# Replacements in a minibinder for a MarR family regulator

The target is a MarR family winged helix-turn-helix transcriptional regulator from Companilactobacillus.

Target sequence: MKNIGYLAQDISILHRQYYKDTREQFDALKLNPTAACILLSVGDYPEITQNHVARLLVVDKGLATREIKKMETLGYLSKHDGSGKSKILELTENGAQVVDQIQDIRKKWWEKRFADTGLTEDSPLVASIERVVDSIVDPVEE

Starting binder sequence: MTTEELIEEAKAIVRGRLAGEVDDPITEEHVVTIARHLAENYGADMEAFEEIRAAGLEFFRAN

Predicted complex (target, then binder):
């Protein structure tokens, strides 16, 4: 019955519900969802630059810069000068621990969604969404 | 965060871009994008988004 255009509504619903369900846990970490994604990306891609992470996540460069400054002040990551104009990012030891907590929060939320609907982690849903996302963003390395 | 706090956050991001914190010139499209991302980050509704966007654009145009 639904056409493919309903994916926009479905994604918005999932996004709003995810924020609602995880807001308190992320507040305890002093993170918003964009900051959490940035920190995860720094963990996934050693020596990623500030500009590259903004492109990877399709977020405003100025917003990313501000979130990175906040996370540096919190002690989650550090910035280093590279040979170019953009700073290289690295997780601190505390940042790596926070990344583990972020991953646990997000994994549990999605596991609940899958358990409640009879889907399993090998569902083509995950690979299909990733393929669509990959068509939009530049992968750092893959 | 309240809508008022998000407006101040949007202005701070715009101010940073105007000061050259990133390498590309700021446009009104950037201001709209900043407002949208802030609203998404904090689960703000459409009314709050419109307020953040309007205040951000007003601030940008005045500077």
């Amino acid at each position: 019955m639904k056409n493919i255009g309903y994916l926009a509504q479905d994604i918005s619903i999932l996004h709003r519900q995810y924020y609602k369900d995880t807001r308190e846990q992320f507040d305890a970490l002093k993170l918003n969802p964009t900051a959490a994604c940035i920190l995860l990306s720094v963990g996934d891609y050693p020596e990623i630059t500030q500009n590259h992470v903004a492109r990877l996540l399709v977020v405003d460069k100025g917003l990313a810069t501000r979130e990175i400054k906040k996370m540096e002040t919190l002690g989650y990551l550090s910035k280093h000068d590279g040979s170019g104009k953009s700073k290289i990012l690295e997780l601190t030891e505390n940042g790596a621990q926070v990344v583990d907590q972020i991953q646990d929060i997000r994994k549990k939320w999605w596991e609940k969604r899958f358990a409640d609907t009879g889907l399993t982690e090998d569902s083509p849903l995950v690979a299909s969404i990733e393929r669509v996302v990959d068509s939009i963003v530049d992968p750092v390395e893959e | 965060m309240t809508t008022e706090e998000l407006i101040e956050e949007a202005k701070a991001i715009v101010r940073g871009r105007l000061a050259g914190e990133v390498d590309d010139p700021i446009t009104e499209e950037h201001v709209v994008t900043i407002a949208r991302h802030l609203a998404e980050n904090y689960g703000a509704d459409m009314e709050a988004f419109e307020e953040i966007r309007a205040a951000g654009l007003e601030f940008f145009r005045a500077n």

Every structure and binding effect described here is predicted by computation, not measured in a laboratory.

## Trial 1: E9R + E40R

Q: How does E9R + E40R affect the starting binder's predicted binding?

A: Very negatively, so the starting design remains the current lead. Binder E9, in the first helix, forms salt bridges with target R66 and K70, while binder E40 only grazes target H15. Arginine at position 9 would plausibly repel those basic partners, but the variant cannot be placed reliably, so its contacts are unknown.

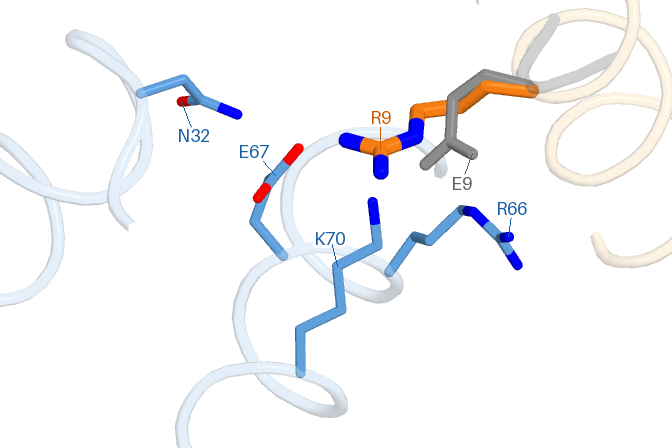
E9R with target N32, R66, E67 and K70, the variant overlaid on the earlier pose; in close-ups the old side chain is gray, the new one orange and target residues blue. Only one of the repeated predictions is pictured each time, with dashes for its possible hydrogen bonds; the text follows the consensus of the predictions, so the two can differ.

## Trial 2: D23N + G43A

Q: Does predicted binding survive D23N + G43A intact?

A: No, it weakens sharply, and neither replacement is kept. Binder loop residue D23 has a salt bridge with target K61, which neutral asparagine gives up. Binder A43 finds no lasting partner. The missing charge pair is a likely cost, though it is not tested alone.

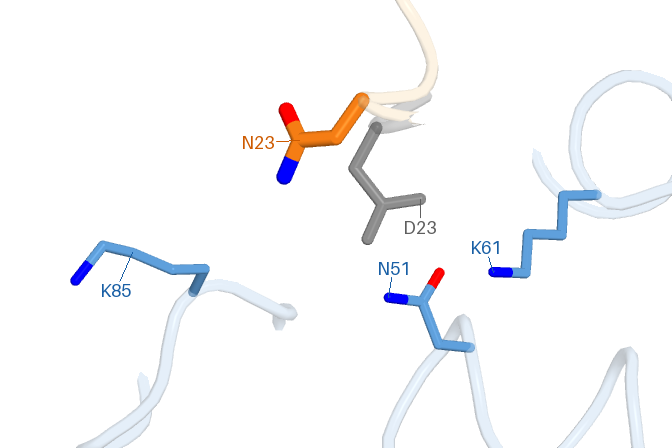
D23N with target N51, K61 and K85.

## Trial 3: V22I + E40R

Q: Where does V22I + E40R rank against the current lead in predicted binding?

A: Far below it, so the lead stands. Binder I22 adds target G62 to valine's contact with K61, and binder R40 settles against target H15. However, the binder's flanking E21 and D23 lose their salt bridges to target K69 and K61. The extra packing may come at the expense of the loop's charge pairing.

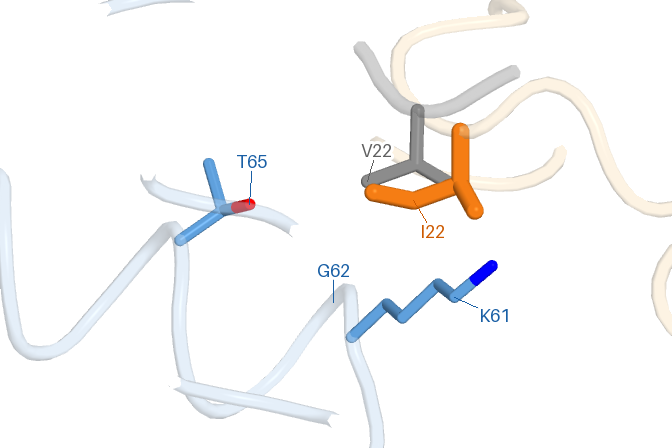
V22I with target K61, G62 and T65.

## Trial 4: R17E + E40Y + A44L

Q: Is R17E + E40Y + A44L expected to bind better or worse than the current lead?

A: Much worse, and it is dropped. Binder R17, in the first helix, pairs with target D60, so glutamate would set acid against acid. Binder positions 40 and 44 have little contact to lose. Repulsion is a reasonable guess, but there is no trustworthy pose to check it against.

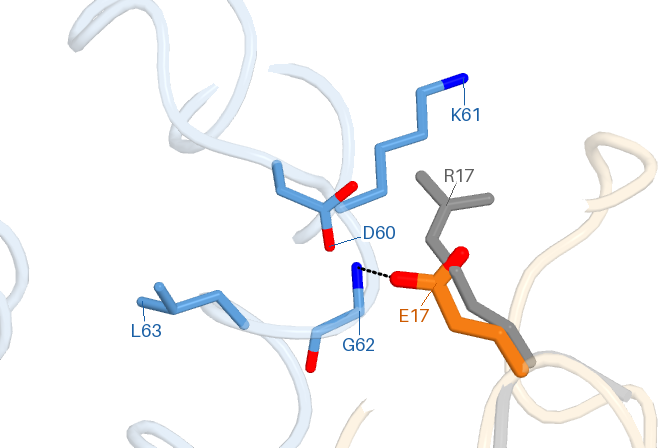
R17E with target D60, K61, G62 and L63.

## Trial 5: R17Y + H30D + E40D

Q: What does R17Y + H30D + E40D do to predicted binding?

A: It weakens it, and the lead stays. Binder Y17 hydrogen-bonds to target D60 and the G62 backbone, but cannot supply arginine's salt bridge. Binder D30 brings a negative charge near that same D60, while binder D40 still just brushes target H15. Poorer charge matching around the target's aspartate may be responsible.

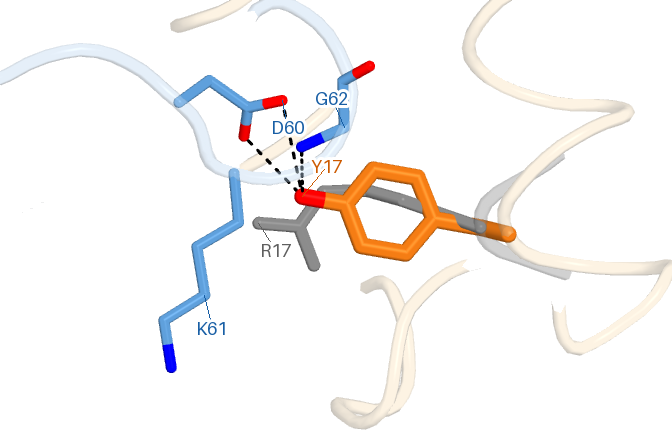
R17Y with target D60, K61 and G62.

## Trial 6: D23F + Y42F

Q: Does modelled binding hold up under D23F + Y42F?

A: No, it falls steeply, and the pair is discarded. Binder F23 forfeits the salt bridge to target K61. Binder F42, in the second helix, still touches target N32 and gains contact with Y19, but lacks tyrosine's hydroxyl and loses the hydrogen bond to N32. Either polar loss could matter.

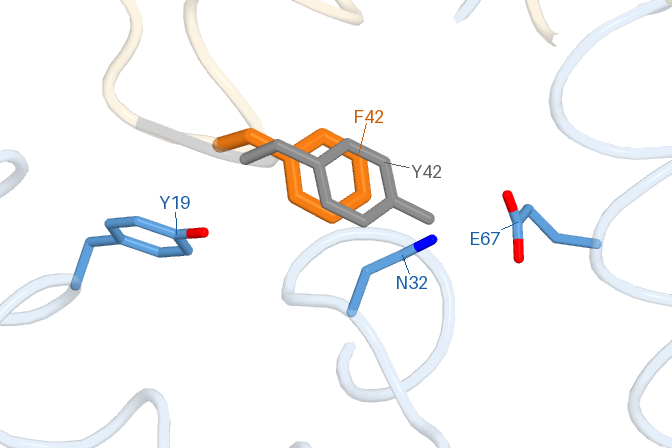
Y42F with target Y19, N32 and E67.

## Trial 7: M1I + E9Q

Q: How should M1I + E9Q be ranked against the current lead for predicted binding?

A: Below it, so nothing carries forward. Binder position 1 hardly meets the target either way. Binder Q9 resembles glutamate in size but is uncharged, and it loses hold of target R66 and K70. The salt bridge from binder E21 to target K69 also goes. Charge at position 9 appears to be useful.

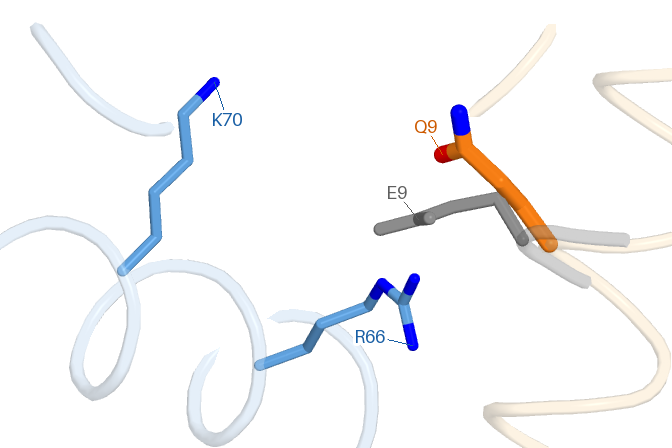
E9Q with target R66 and K70.

## Trial 8: R17K + E21G

Q: Would R17K + E21G be predicted to bind better or worse than the current lead?

A: Far worse, leaving the lead unchanged. Lysine preserves the binder's positive charge opposite target D60, but glycine removes the binder acid that pairs with target K69 and may loosen the loop. With no dependable pose, the effects cannot be separated.

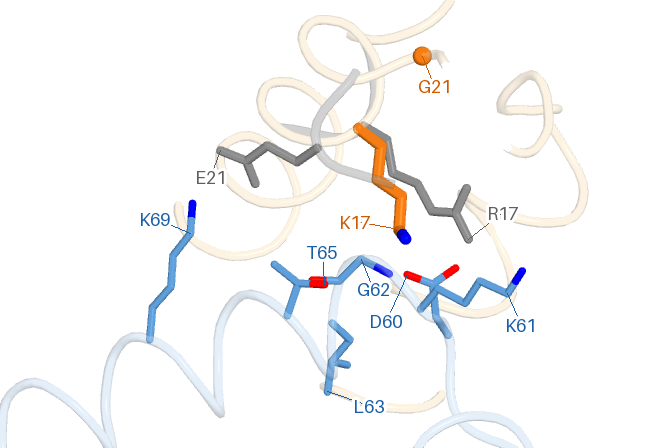
R17K + E21G, overlaid on the earlier pose, with target D60, K61, G62, L63, T65 and K69.

## Trial 9: G16L + N41D

Q: How is predicted binding affected by G16L + N41D?

A: Positively, and this variant becomes the current lead. Binder G16 has no side chain to offer, whereas leucine reaches from the first helix to target G62, T65 and R66. Binder D41 keeps asparagine's hydrogen bonds to target T34 and adds contact with P33. Filling a gap while preserving polar contacts probably helps, though the credit cannot be divided.

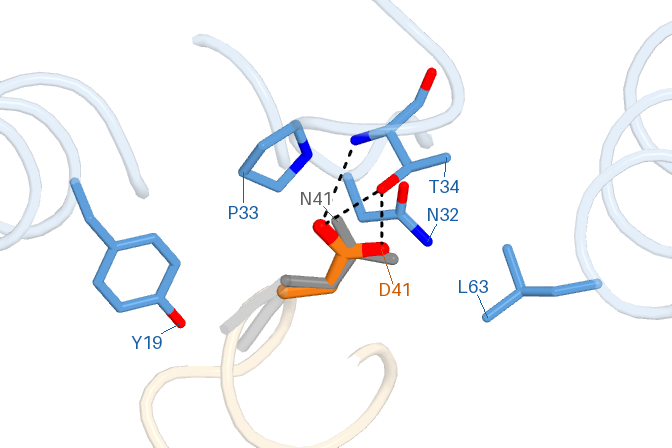
N41D with target Y19, N32, P33, T34 and L63.

## Trial 10: H30Y + D41M

Q: Does predicted binding come through H30Y + D41M intact?

A: No, it weakens greatly, and the lead holds. Binder Y30 gains a hydrogen bond to target D60. Binder M41 lies against target T34 and L63 but gives up aspartate's hydrogen bonds to T34, and binder D23 loses target K61. The new contacts seem a poor trade for these polar links.

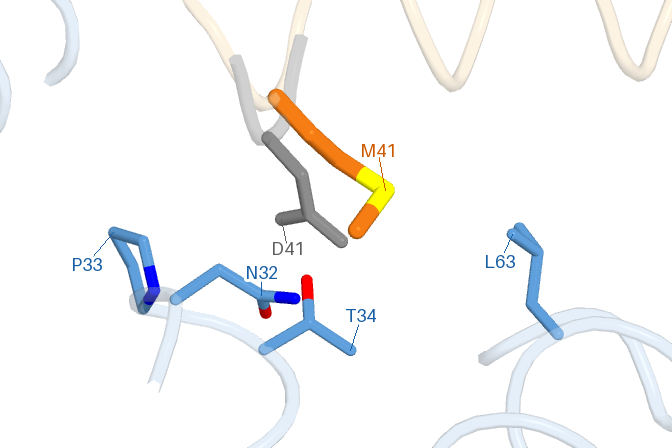
D41M with target N32, P33, T34 and L63.

## Trial 11: H37Q + G43M

Q: Where does H37Q + G43M stand against the current lead in computed binding?

A: Above it, so it takes over as lead. Binder H37, in the second helix, rests against target V59 and L63. Glutamine keeps the V59 contact and hydrogen-bonds to the backbone of target V58 and D60, a job suited to its flexible amide. In the binder loop, M43 covers target H15, R16 and Y19, where glycine only skimmed Y19. Both may contribute.

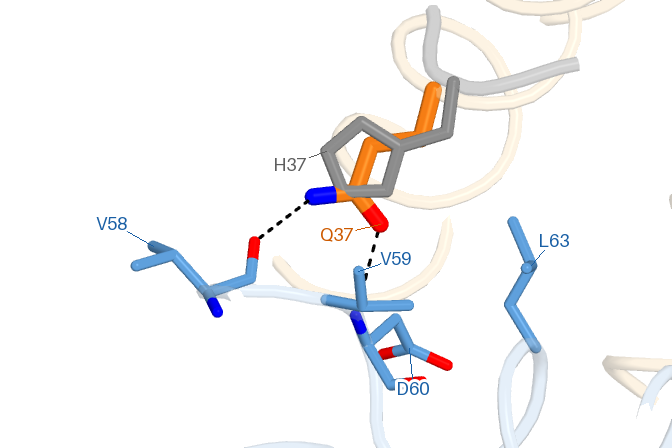
H37Q with target V58, V59, D60 and L63.

## Trial 12: A12I + E40D + M46E

Q: Is A12I + E40D + M46E predicted to bind better or worse than the current lead?

A: Better, and all three replacements enter the lead. Binder I12 touches target R66 as alanine does, perhaps covering more of its hydrocarbon stem. Binder positions 40 and 46 have no persistent target contact before or after, and binder E9 and L16 lose some packing. The contacts do not readily explain the gain.

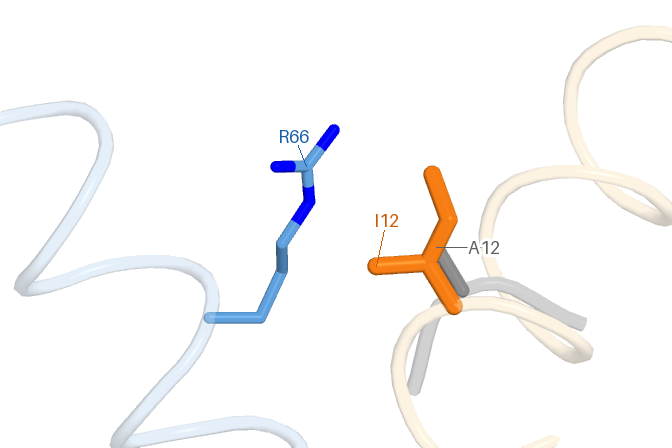
A12I with target R66.

## Trial 13: L38I + M43Q

Q: Is predicted binding affected by L38I + M43Q?

A: Not really, so the lead keeps L38 and M43. Binder I38 makes only slight contact with target L63, which leucine lies against. Binder Q43 loses target H15 but retains R16 and Y19, suggesting that a long polar side chain can stand in for methionine.

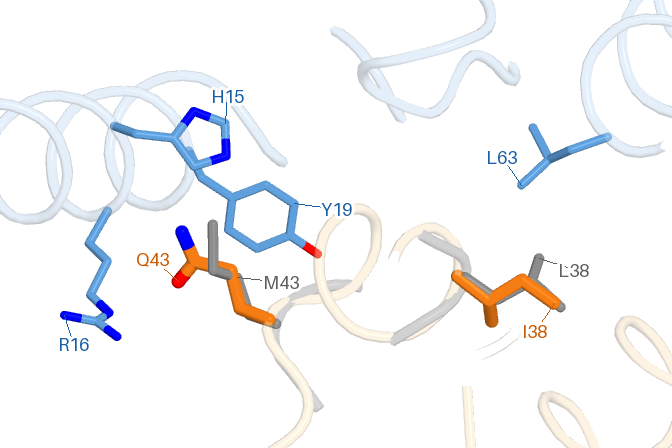
M43Q + L38I with target H15, R16, Y19 and L63.

## Trial 14: R17K + Y42V

Q: Does computed binding survive R17K + Y42V intact?

A: No, it drops heavily, and the lead is retained. Binder K17 keeps the salt bridge to target D60. Binder V42, however, loses tyrosine's packing and hydrogen bond with target N32, and binder D23 lets go of target N51 and K61. These losses are likelier causes, although lysine is not cleared.

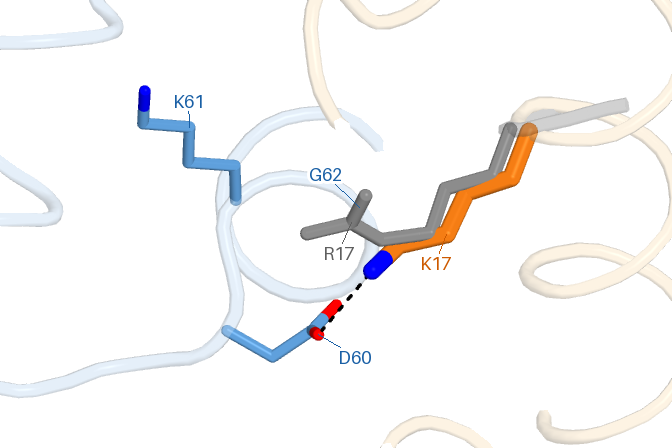
R17K with target D60, K61 and G62.

## Trial 15: E9D + I12G + L16F

Q: How does E9D + I12G + L16F rank against the current lead in predicted binding?

A: Far below it, and it is set aside. All three binder positions withdraw from target R66: D9 loses the salt bridges to it and to K70, G12 only grazes it, and F16 lies against target T65 instead. Uncovering R66 probably hurts, and glycine may also destabilize the binder's helix.

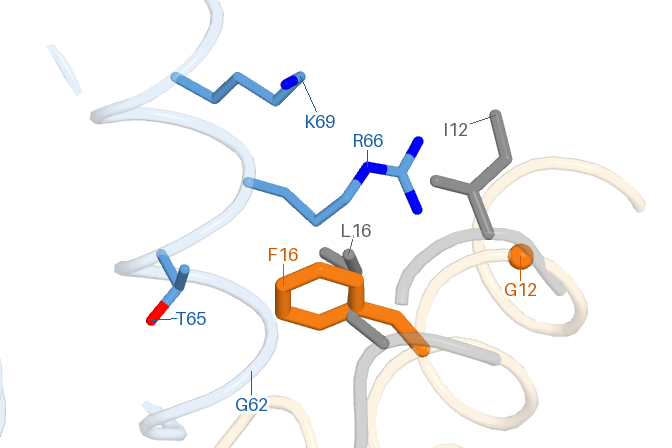
L16F + I12G with target G62, T65, R66 and K69.

## Trial 16: E9D + E21D + Q37R

Q: Would modelled binding be better or worse with E9D + E21D + Q37R than in the current lead?

A: Much worse, so the lead continues. Here binder D9 does bridge to target R66 and K70, showing that aspartate can reach them. Binder D21 loses target K69, and binder R37 trades the backbone bond to target D60 for a hydrogen bond to T34. Binder V22 and D23 also release target K61, so a disturbed loop may explain the decline.

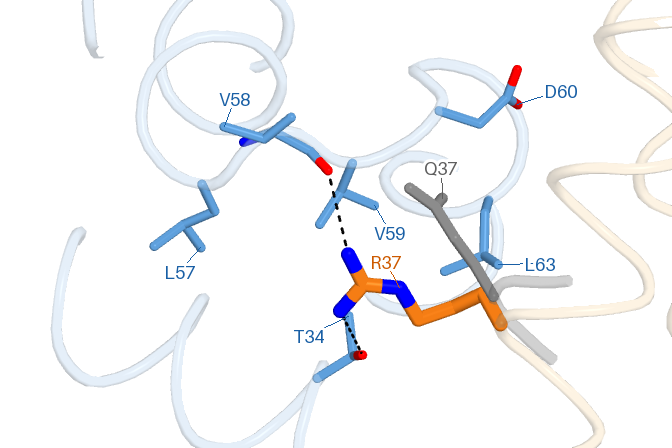
Q37R with target T34, L57, V58, V59, D60 and L63.

## Trial 17: E21R + D24R

Q: How does predicted binding respond to E21R + D24R?

A: Very negatively, and neither is adopted. Binder E21 pairs with target K69, and binder D24 sits near target K61. Neither arginine finds a stable partner, consistent with positive charges being unwelcome beside these lysines.

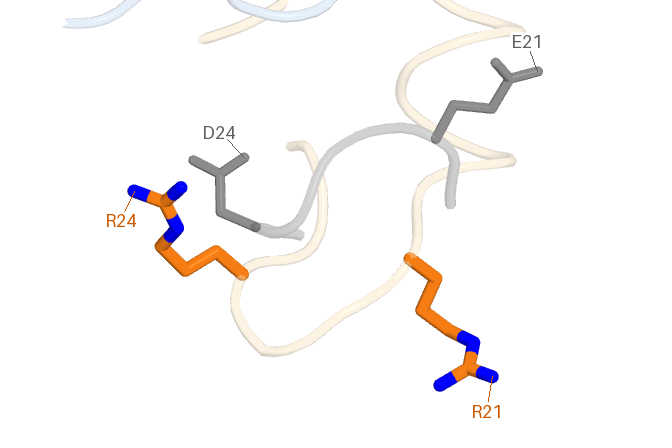
E21R + D24R, with the old binder overlaid on the new pose and no target residue near enough to draw.

## Trial 18: H30N + D41G

Q: Does predicted binding stay intact with H30N + D41G?

A: No, it weakens, and the lead stays. Binder position 30 remains marginal to target D60. Binder G41 loses aspartate's hydrogen bonds to target T34 and its packing along N32, P33 and T34. As with methionine, losing the T34 bonds is the likely cost.

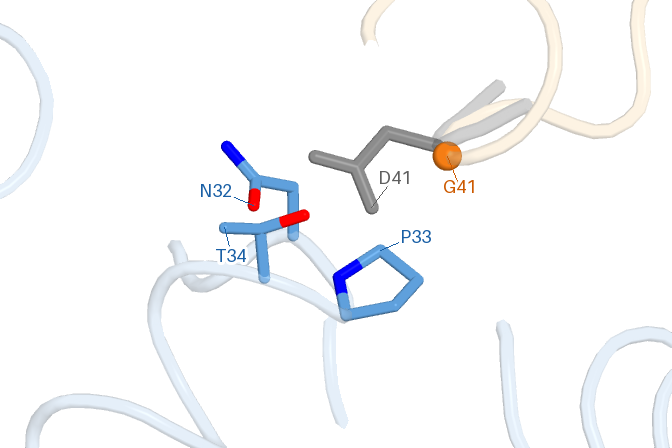
D41G with target N32, P33 and T34.

## The final design

The best design overall comes from trial 12 and carries A12I + G16L + H37Q + E40D + N41D + G43M + M46E. It is predicted to bind far better than the start, with a confidently modelled interface.

Final binder sequence: MTTEELIEEAKIIVRLRLAGEVDDPITEEHVVTIARQLADDYMADEEAFEEIRAAGLEFFRAN

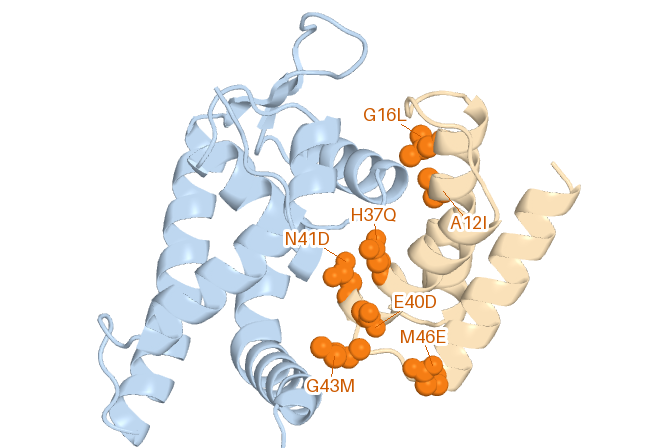
The final complex, with the target pale blue, the binder pale orange and side chains that differ from the start as orange spheres.

## What this target wants from a binder

Because the replacements come in groups, these preferences are inferences. Along the binder's first helix, the predictions favor glutamate at 9 for target R66 and K70, aliphatic side chains at 12, 13 and 16 around target R66, and arginine at 17 for target D60. In the following loop, they favor acids at 21 and 23 for target K69 and K61, with valine between them.

On the second helix, they favor glutamine at 37 for the target's V58 and D60 backbone, a short hydrogen-bonding residue at 41 for target T34, and tyrosine at 42 for target N32. Binder I34 and L38 supply packing against target D60 and L63. Just beyond, binder position 43 suits a long side chain, methionine or glutamine, against target R16 and Y19.

The predictions argue against neutralizing or reversing the paired charges, uncovering target R66, and trading the hydrogen bonds at binder positions 41 and 42 for hydrophobic contact.